# Binder substitutions against a DUF2190 family protein

The target was a DUF2190 family protein from Eubacteriales, possibly a single domain of it.

Target sequence: MNYNQIGDVTATFRTSGNVLVGDLVSLKENSTVQSAAADEEIIGVCVSKNGIYAGVQVRGGVTVACADSALKVGYRQLKAAADNKIALGTAGAYHLVVSVDTAAETAMVLL

Starting minibinder: SNAVERFMRVTVTHENPSLNRTYQFPLIRPGMTFEELFRLHGTTRAEFESDARRYYRNRGYGSVTIRYEERRQ

Computed backbone of the complex, before any changes:
Amino acid sequence: MNYNQIGDVTATFRTSGNVLVGDLVSLKENSTVQSAAADEEIIGVCVSKNGIYAGVQVRGGVTVACADSALKVGYRQLKAAADNKIALGTAGAYHLVVSVDTAAETAMVLL
Amino acid sequence: SNAVERFMRVTVTHENPSLNRTYQFPLIRPGMTFEELFRLHGTTRAEFESDARRYYRNRGYGSVTIRYEERRQ
Repeated sequence: MNYNQIGDVTATFRTSGNVLVGDLVSLKENSTVQSAAADEEIIGVCVSKNGIYAGVQVRGGVTVACADSALKVGYRQLKAAADNKIALGTAGAYHLVVSVDTAAETAMVLL
Repeated sequence: SNAVERFMRVTVTHENPSLNRTYQFPLIRPGMTFEELFRLHGTTRAEFESDARRYYRNRGYGSVTIRYEERRQ
């Protein structure tokens, strides 16, 4: 848990495949996450591992790499892209994009 | 600038660029080292690298280069 961020929520999931700390994750099946593939819905970020279980931050702010140079602040529909990045989607959940750093190619988003 | 957000960027590079992965980990305290950051996440640099190399090995992709850099906003 990041103690500098209020509102973080972390839950424990089983993993399918090799999920790394820092991976954007999607749901594979009941209570099971996988590293998010391109176009998948982002449910959180893996913040810890213990065996086949991952601690996944499902609420709160995260800084993630961004595939879209056109990403703007505000509520945006987001999806996973290749390379553990976020991209603009045309469906799915809205996330508040709090800041975009064009030089770093990152964004801070609320899950 | 008075507000500097710092993060550790980890780049895992494969000869096939479509298999590259990147990670961003905020450095949440002044002077926080990369080792402290991995410990905050319940792991170590060595464990993270082992997991990353296993990811690629399990898929039959071969070796990767792992680089670390501090980035600022």

All structures and binding effects described here were predicted by computation rather than measured.

## 1. F25Y/I28E

Computed binding went down sharply with F25Y/I28E. In the starting design, binder Phe25, on strand 2, rested against target Val21 and Gly22, while loop residue Ile28 grazed target Asn2. The mutant had no reliable pose. Either the new hydroxyl or the new charge may have been costly to bury.

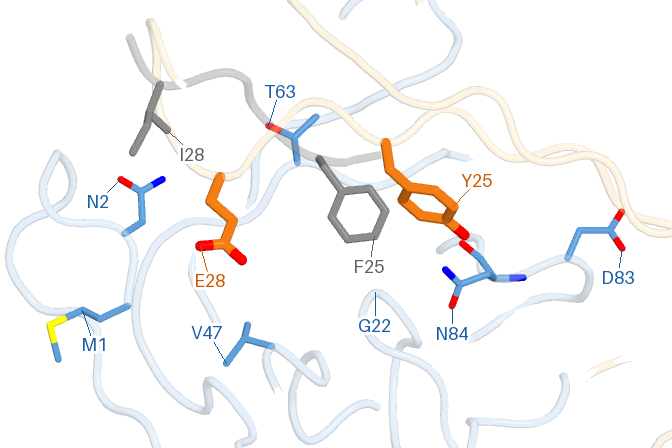
F25Y/I28E on the incumbent's pose near target Asn2, Gly22 and Val47, with old side chains gray, new ones orange and target residues blue. Each close-up shows one of several predicted models, with close polar atoms joined by dashes; a bond that most other predictions lack is treated as absent in the text.

## 2. Y23A/H41Q

Y23A/H41Q was computed to be strongly unfavorable. Binder Tyr23, on strand 2, had covered target Gly22 and Asp23 and hydrogen-bonded to the latter. Binder His41, on helix 1, had met target Val21 and Val47, bonding to the Val47 backbone. Losing either ring could explain why no convincing complex emerged.

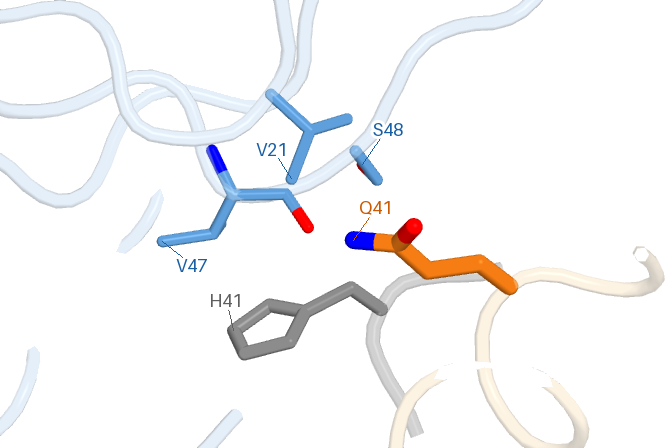
H41Q on the incumbent's pose, with target Val21, Val47 and Ser48.

## 3. A52L

Predicted affinity fell with A52L. Binder Ala52, on helix 2, had only just reached target Leu20. Leucine offered more nonpolar surface, but the mutant could not be placed reliably, leaving the loss unexplained.

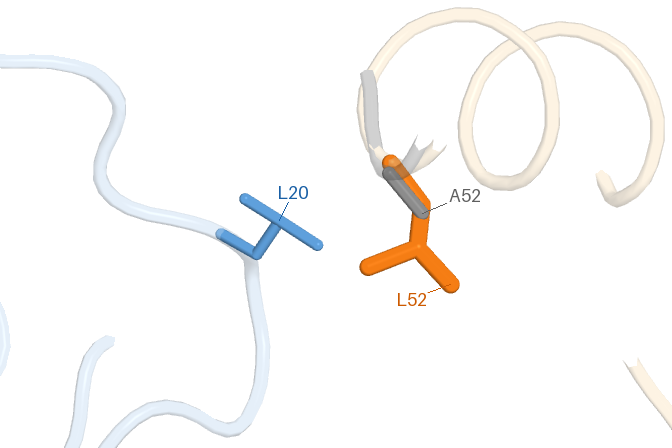
A52L on the incumbent's pose, beside target Leu20.

## 4. F48W

F48W sent computed binding steeply down. Binder Phe48, one helical turn from position 52, had also leaned on target Leu20. The larger indole may have fitted poorly among its neighbors, although the pose was too uncertain to tell.

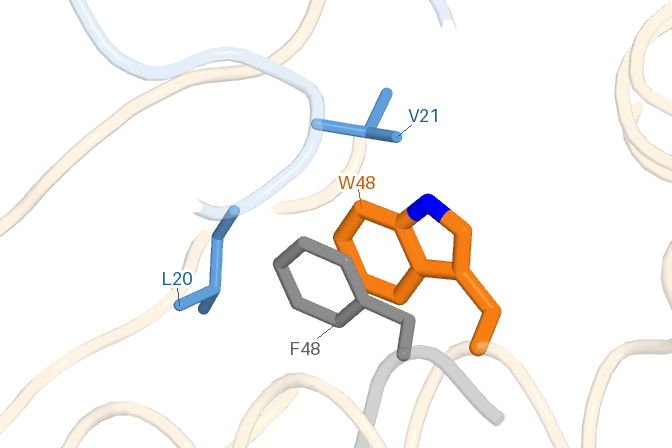
F48W on the incumbent's pose, near target Leu20 and Val21.

## 5. F48W/A52L

With F48W/A52L, predicted affinity rose, and this mutant became the incumbent. Binder Trp48 kept the contact with target Leu20 and added a hydrogen bond to the target Val21 backbone, which an indole NH can donate and a phenyl ring cannot. Binder Leu52 now lay firmly against target Leu20. Each substitution had lost alone, so the gain belonged to the pair, perhaps because each side chain held the other in position.

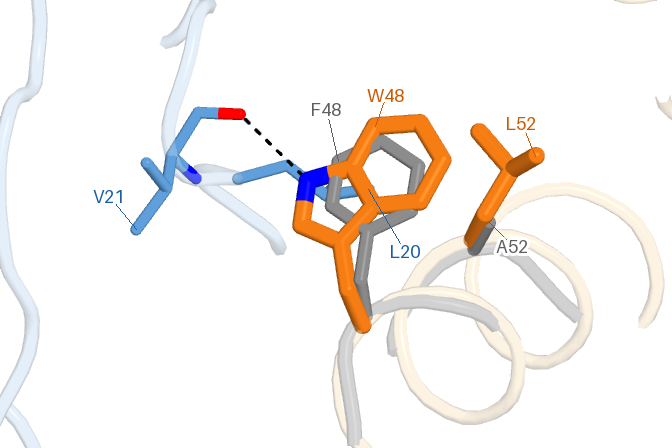
F48W/A52L with target Leu20 and Val21.

## 6. F7S/P26S

F7S/P26S was computed to be highly unfavorable. Binder Phe7, on strand 1, had rested on target Thr63, and Pro26, on strand 2, had skimmed target Asn4. The serines gave up an aromatic surface and a backbone restraint, either of which may have mattered. The resulting placement was uncertain.

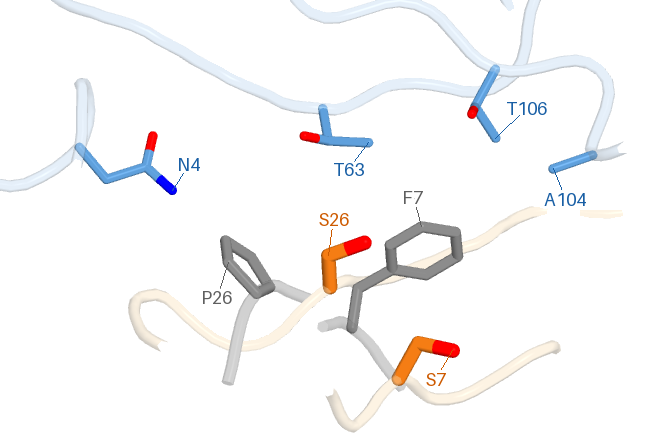
F7S/P26S on the incumbent's pose, near target Asn4, Thr63 and Thr106.

## 7. S18L

Computed binding went far down with S18L, and no dependable pose was found. Binder Ser18, in a loop, had made only marginal contact with target Asp83, too little to explain the loss. Leucine may have disturbed the loop's shape.

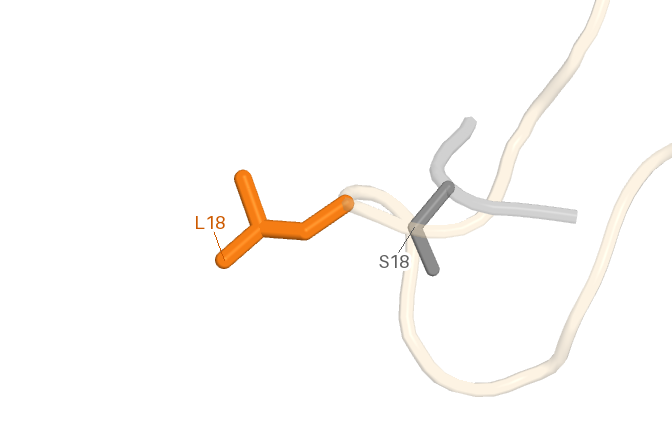
S18L on the incumbent's pose, with no target residue close enough to draw.

## 8. R71E

R71E left predicted affinity essentially unchanged, and the incumbent stayed. Binder Arg71, on strand 3, had no persistent target contact, and Glu71 merely brushed target Ala104. Charge probably mattered little at this peripheral position.

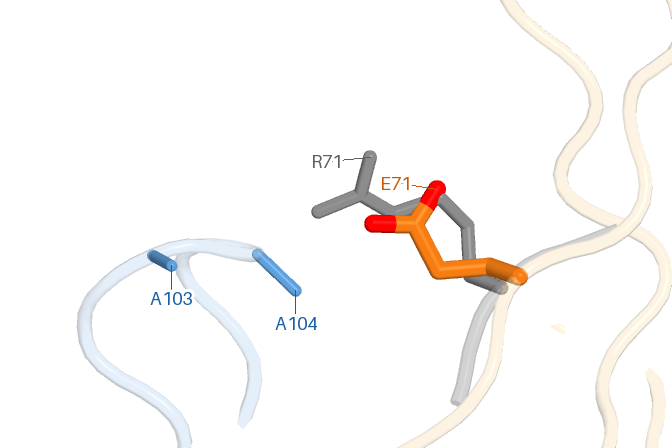
R71E near target Ala103 and Ala104.

## 9. P17S/L19V

Computed binding went up with P17S/L19V, which became the incumbent. Both binder loop positions had lightly touched target Asp83; Val19 still did, whereas Ser17 no longer did so consistently. Binder His41 also lost its nonpolar contact with target Val47. These changes did not explain the gain, which may have come from a more relaxed loop and could not be credited to either substitution alone.

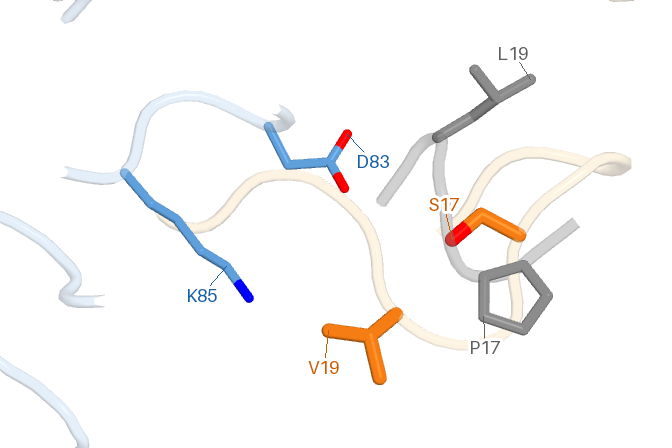
P17S/L19V near target Asp83 and Lys85, with the old binder laid onto the new pose.

## 10. F25L/L52I

Predicted affinity fell steeply with F25L/L52I, and the binder's placement became doubtful. Binder Phe25 had covered target Val21 and Gly22, and binder Leu52 had met target Leu20. Both replacements were hydrophobic, so shape was the likelier problem: a flat ring was lost, and a β-branched residue entered a helix.

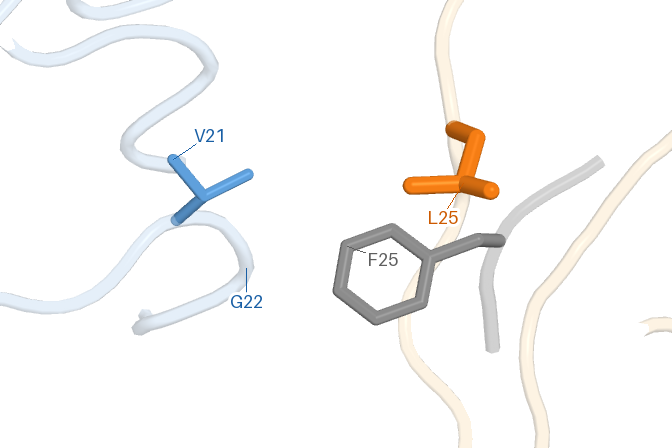
F25L beside target Val21 and Gly22.

## 11. D51A/R54H

D51A/R54H was computed to be very unfavorable. Binder Asp51, on helix 2, had formed a salt bridge with target Lys49, touched target Leu20 and made a backbone hydrogen bond with target Asn18. Binder Arg54 had put a like charge near that lysine. Any relief from repulsion was plausibly outweighed by losing the salt bridge, though no trustworthy pose confirmed this.

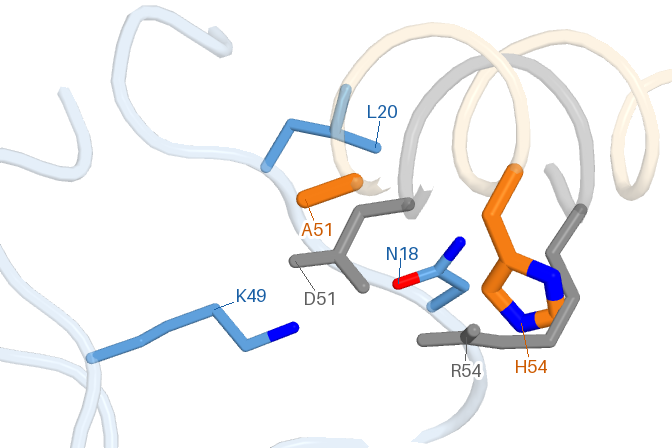
D51A/R54H on the incumbent's pose, with target Asn18, Leu20 and Lys49.

## 12. R21L/I28V

R21L/I28V drove computed binding sharply down. Binder Arg21, on strand 2, had formed a salt bridge with target Asp23 and lain along target Asp83 and Asn84. The mutant adopted a different pose, with Leu21 against target Ile6 and Val28 lacking the contact Ile28 had made with target Asn2. The salt bridge may have helped fix the binder's orientation.

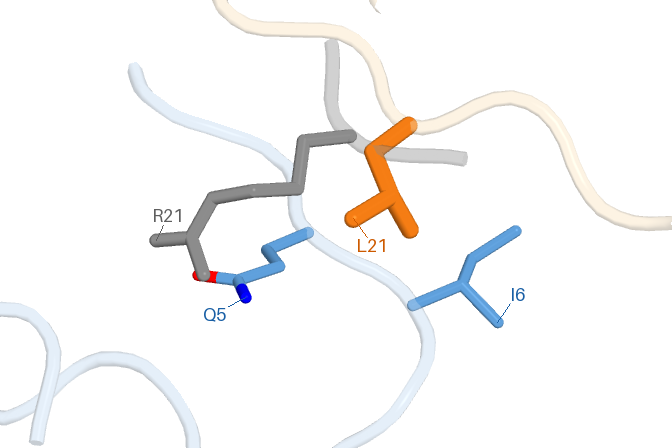
R21L near target Gln5 and Ile6, with the old binder laid onto the new pose.

## 13. L52R/Y55H

Predicted affinity fell heavily with L52R/Y55H. Binder Leu52 and Tyr55, both on helix 2, had flanked target Leu20. A charged chain and a smaller polar ring presumably made poorer partners for that leucine, but the modelled complex was unreliable.

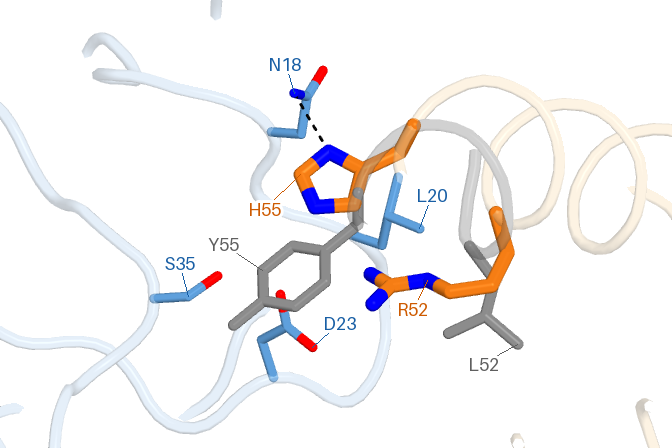
L52R/Y55H with target Asn18, Leu20 and Asp23.

## 14. H41V

On its own, H41V was computed to be strongly unfavorable. Binder Val41 still touched target Val21 but could not replace the histidine's hydrogen bond to the target Val47 backbone. Binder Ile28 also left target Asn2. Nonpolar contact alone apparently did not suffice at position 41.

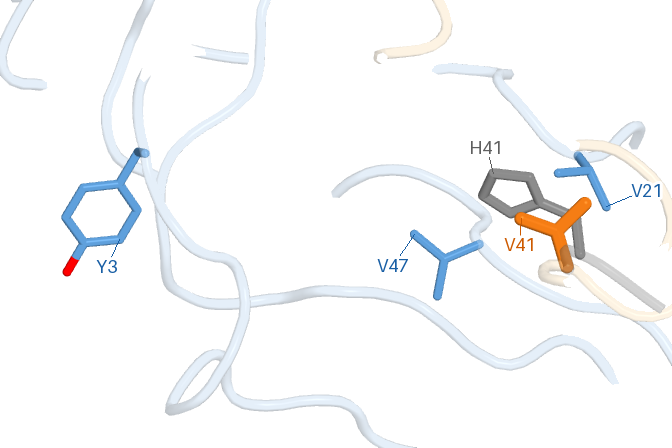
H41V among target Tyr3, Val21 and Val47.

## 15. Q24L

Q24L made predicted affinity rise sharply and gave a new incumbent. On strand 2, binder Gln24 had contacted target Thr63 and Thr106; Leu24 kept both and reached target Val64. Leucine probably suited the threonine methyl groups and the valine better than an amide did.

The neighboring chain also appeared to settle closer. Binder Asn20 and Arg21 gained backbone hydrogen bonds with target Asp83, and binder Thr22 met target Ala65, although binder Ile28 lost its contact with target Asn2.

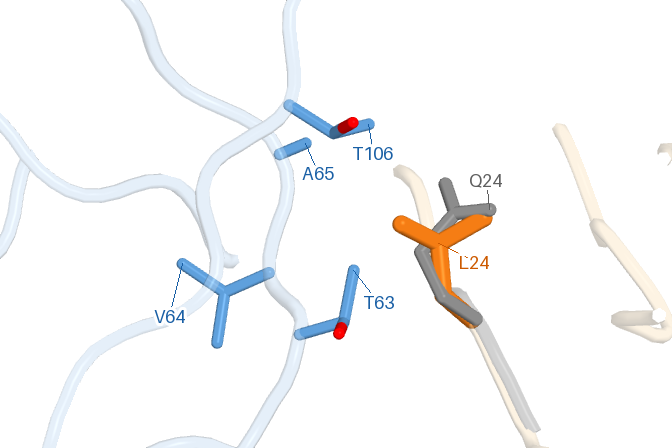
Q24L with target Thr63, Val64, Ala65 and Thr106.

## 16. S1T/T22Y

Computed binding went down greatly with S1T/T22Y. Binder Thr1 lost the faint contact Ser1 had with target Met108. On strand 2, Tyr22 retained threonine's contact with target Ala65 and its backbone bonds with target Asp83 and Asn84, while adding target Lys85. However, binder Arg9 lost its hydrogen bond to target Ala104, and binder Asn20 and Arg21 lost theirs to target Asp83. The bulky ring may have displaced its neighbors.

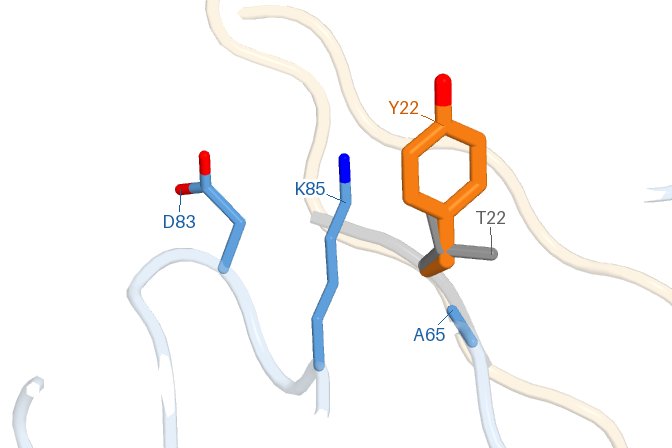
T22Y near target Ala65, Asp83 and Lys85.

## 17. V4I/I28R

V4I/I28R was computed to be unfavorable. Binder loop residues Val4 and Ile28 had rested against target Asn4 and Tyr3, respectively. Ile4 made no lasting contact, and Arg28 only grazed target Asn4. Binder Arg21 lost its backbone bond with target Asp83, and binder Asp51 its salt bridge with target Lys49, suggesting a loosening that spread beyond the substituted sites.

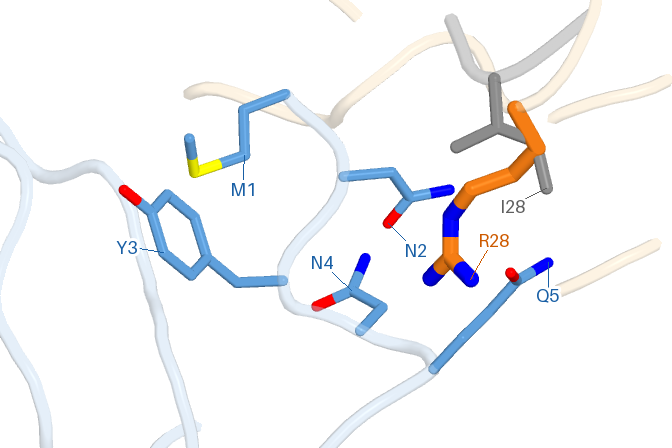
I28R beside target Asn2, Tyr3 and Asn4.

## 18. L52W/Q73M

Predicted affinity fell far with L52W/Q73M. Binder Trp52 still met target Leu20, but binder Tyr55 no longer did, possibly crowded out. At the binder's C-terminus, Gln73 had touched target Ala104 and hydrogen-bonded to target Thr106; Met73 made only glancing contacts. Binder Arg21 again lost its bond with target Asp83, while binder Arg54 moved away from target Lys49.

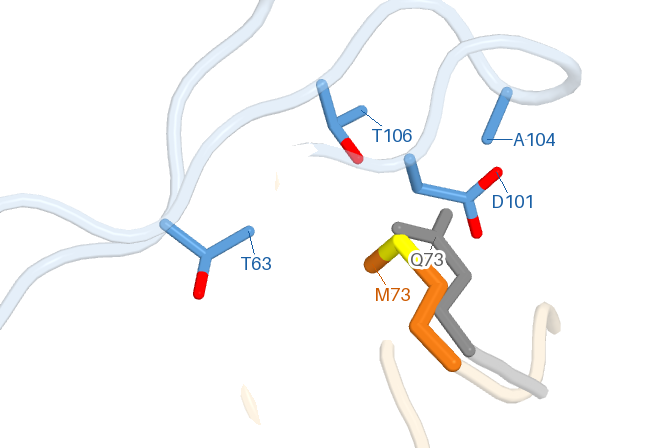
Q73M near target Thr63, Asp101, Ala104 and Thr106.

## 19. R9T

With R9T, computed binding went down. Binder Arg9, on strand 1, had hydrogen-bonded to the target Ala104 backbone, which threonine was probably too short to reach. Backbone bonds from binder Asn20, Arg21 and Thr22 to target Asp83 also vanished, suggesting that the arginine had steadied the neighboring strand.

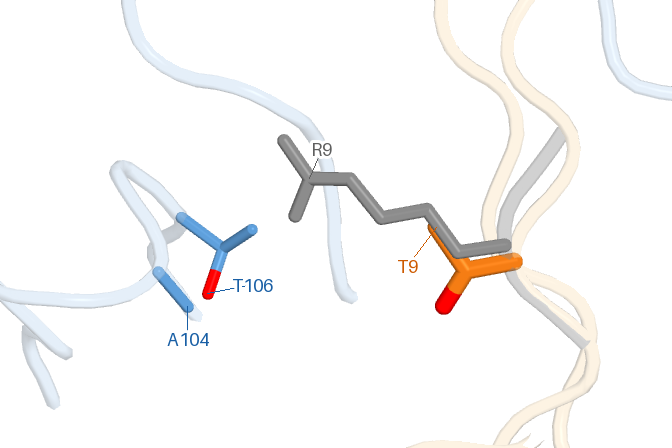
R9T near target Ala104 and Thr106.

## The final design and the target's preferences

The best design carried P17S/L19V/Q24L/F48W/A52L. Its interface was confidently modelled, and its predicted affinity was far above that of the starting design.

Final sequence: SNAVERFMRVTVTHENSSVNRTYLFPLIRPGMTFEELFRLHGTTRAEWESDLRRYYRNRGYGSVTIRYEERRQ

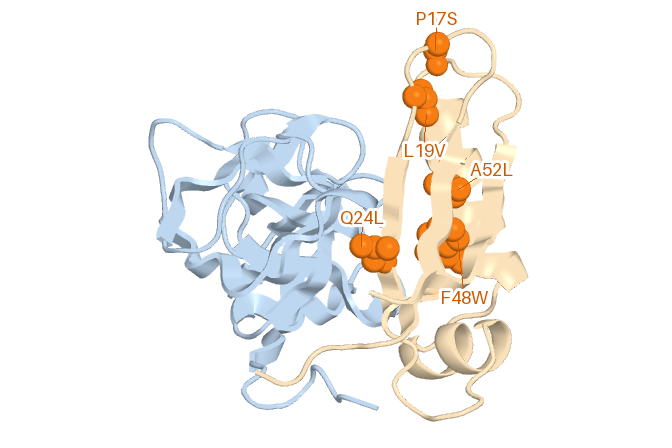
The final complex, with the target pale blue, the binder pale orange and side chains that differ from the start as orange spheres.

Along binder strand 2, the predictions favored leucine at position 24 against target Thr63, Val64 and Thr106, the largest single gain. They also supported keeping binder Arg21 and Tyr23 at target Asp23, compact Thr22 at target Ala65, and Phe25 over target Val21 and Gly22, although these were only changed in pairs.

Around target Leu20, the predictions favored a close-fitting cluster of binder Trp48, Leu52 and Tyr55, with Trp48 and Leu52 introduced together. The favored polar anchors were binder His41 and Arg9, bonded to the target backbone at Val47 and Ala104, and probably binder Asp51 opposite target Lys49.

The predictions argued against removing these anchors or disturbing the backbone bonds with target Asp83. Mutants with extra bulk at binder position 22, charge at 28, or isoleucine, arginine or tryptophan at 52 also fared poorly, though each carried a second substitution. Added hydrophobic surface was favored only where its shape fitted and the surrounding hydrogen bonds survived.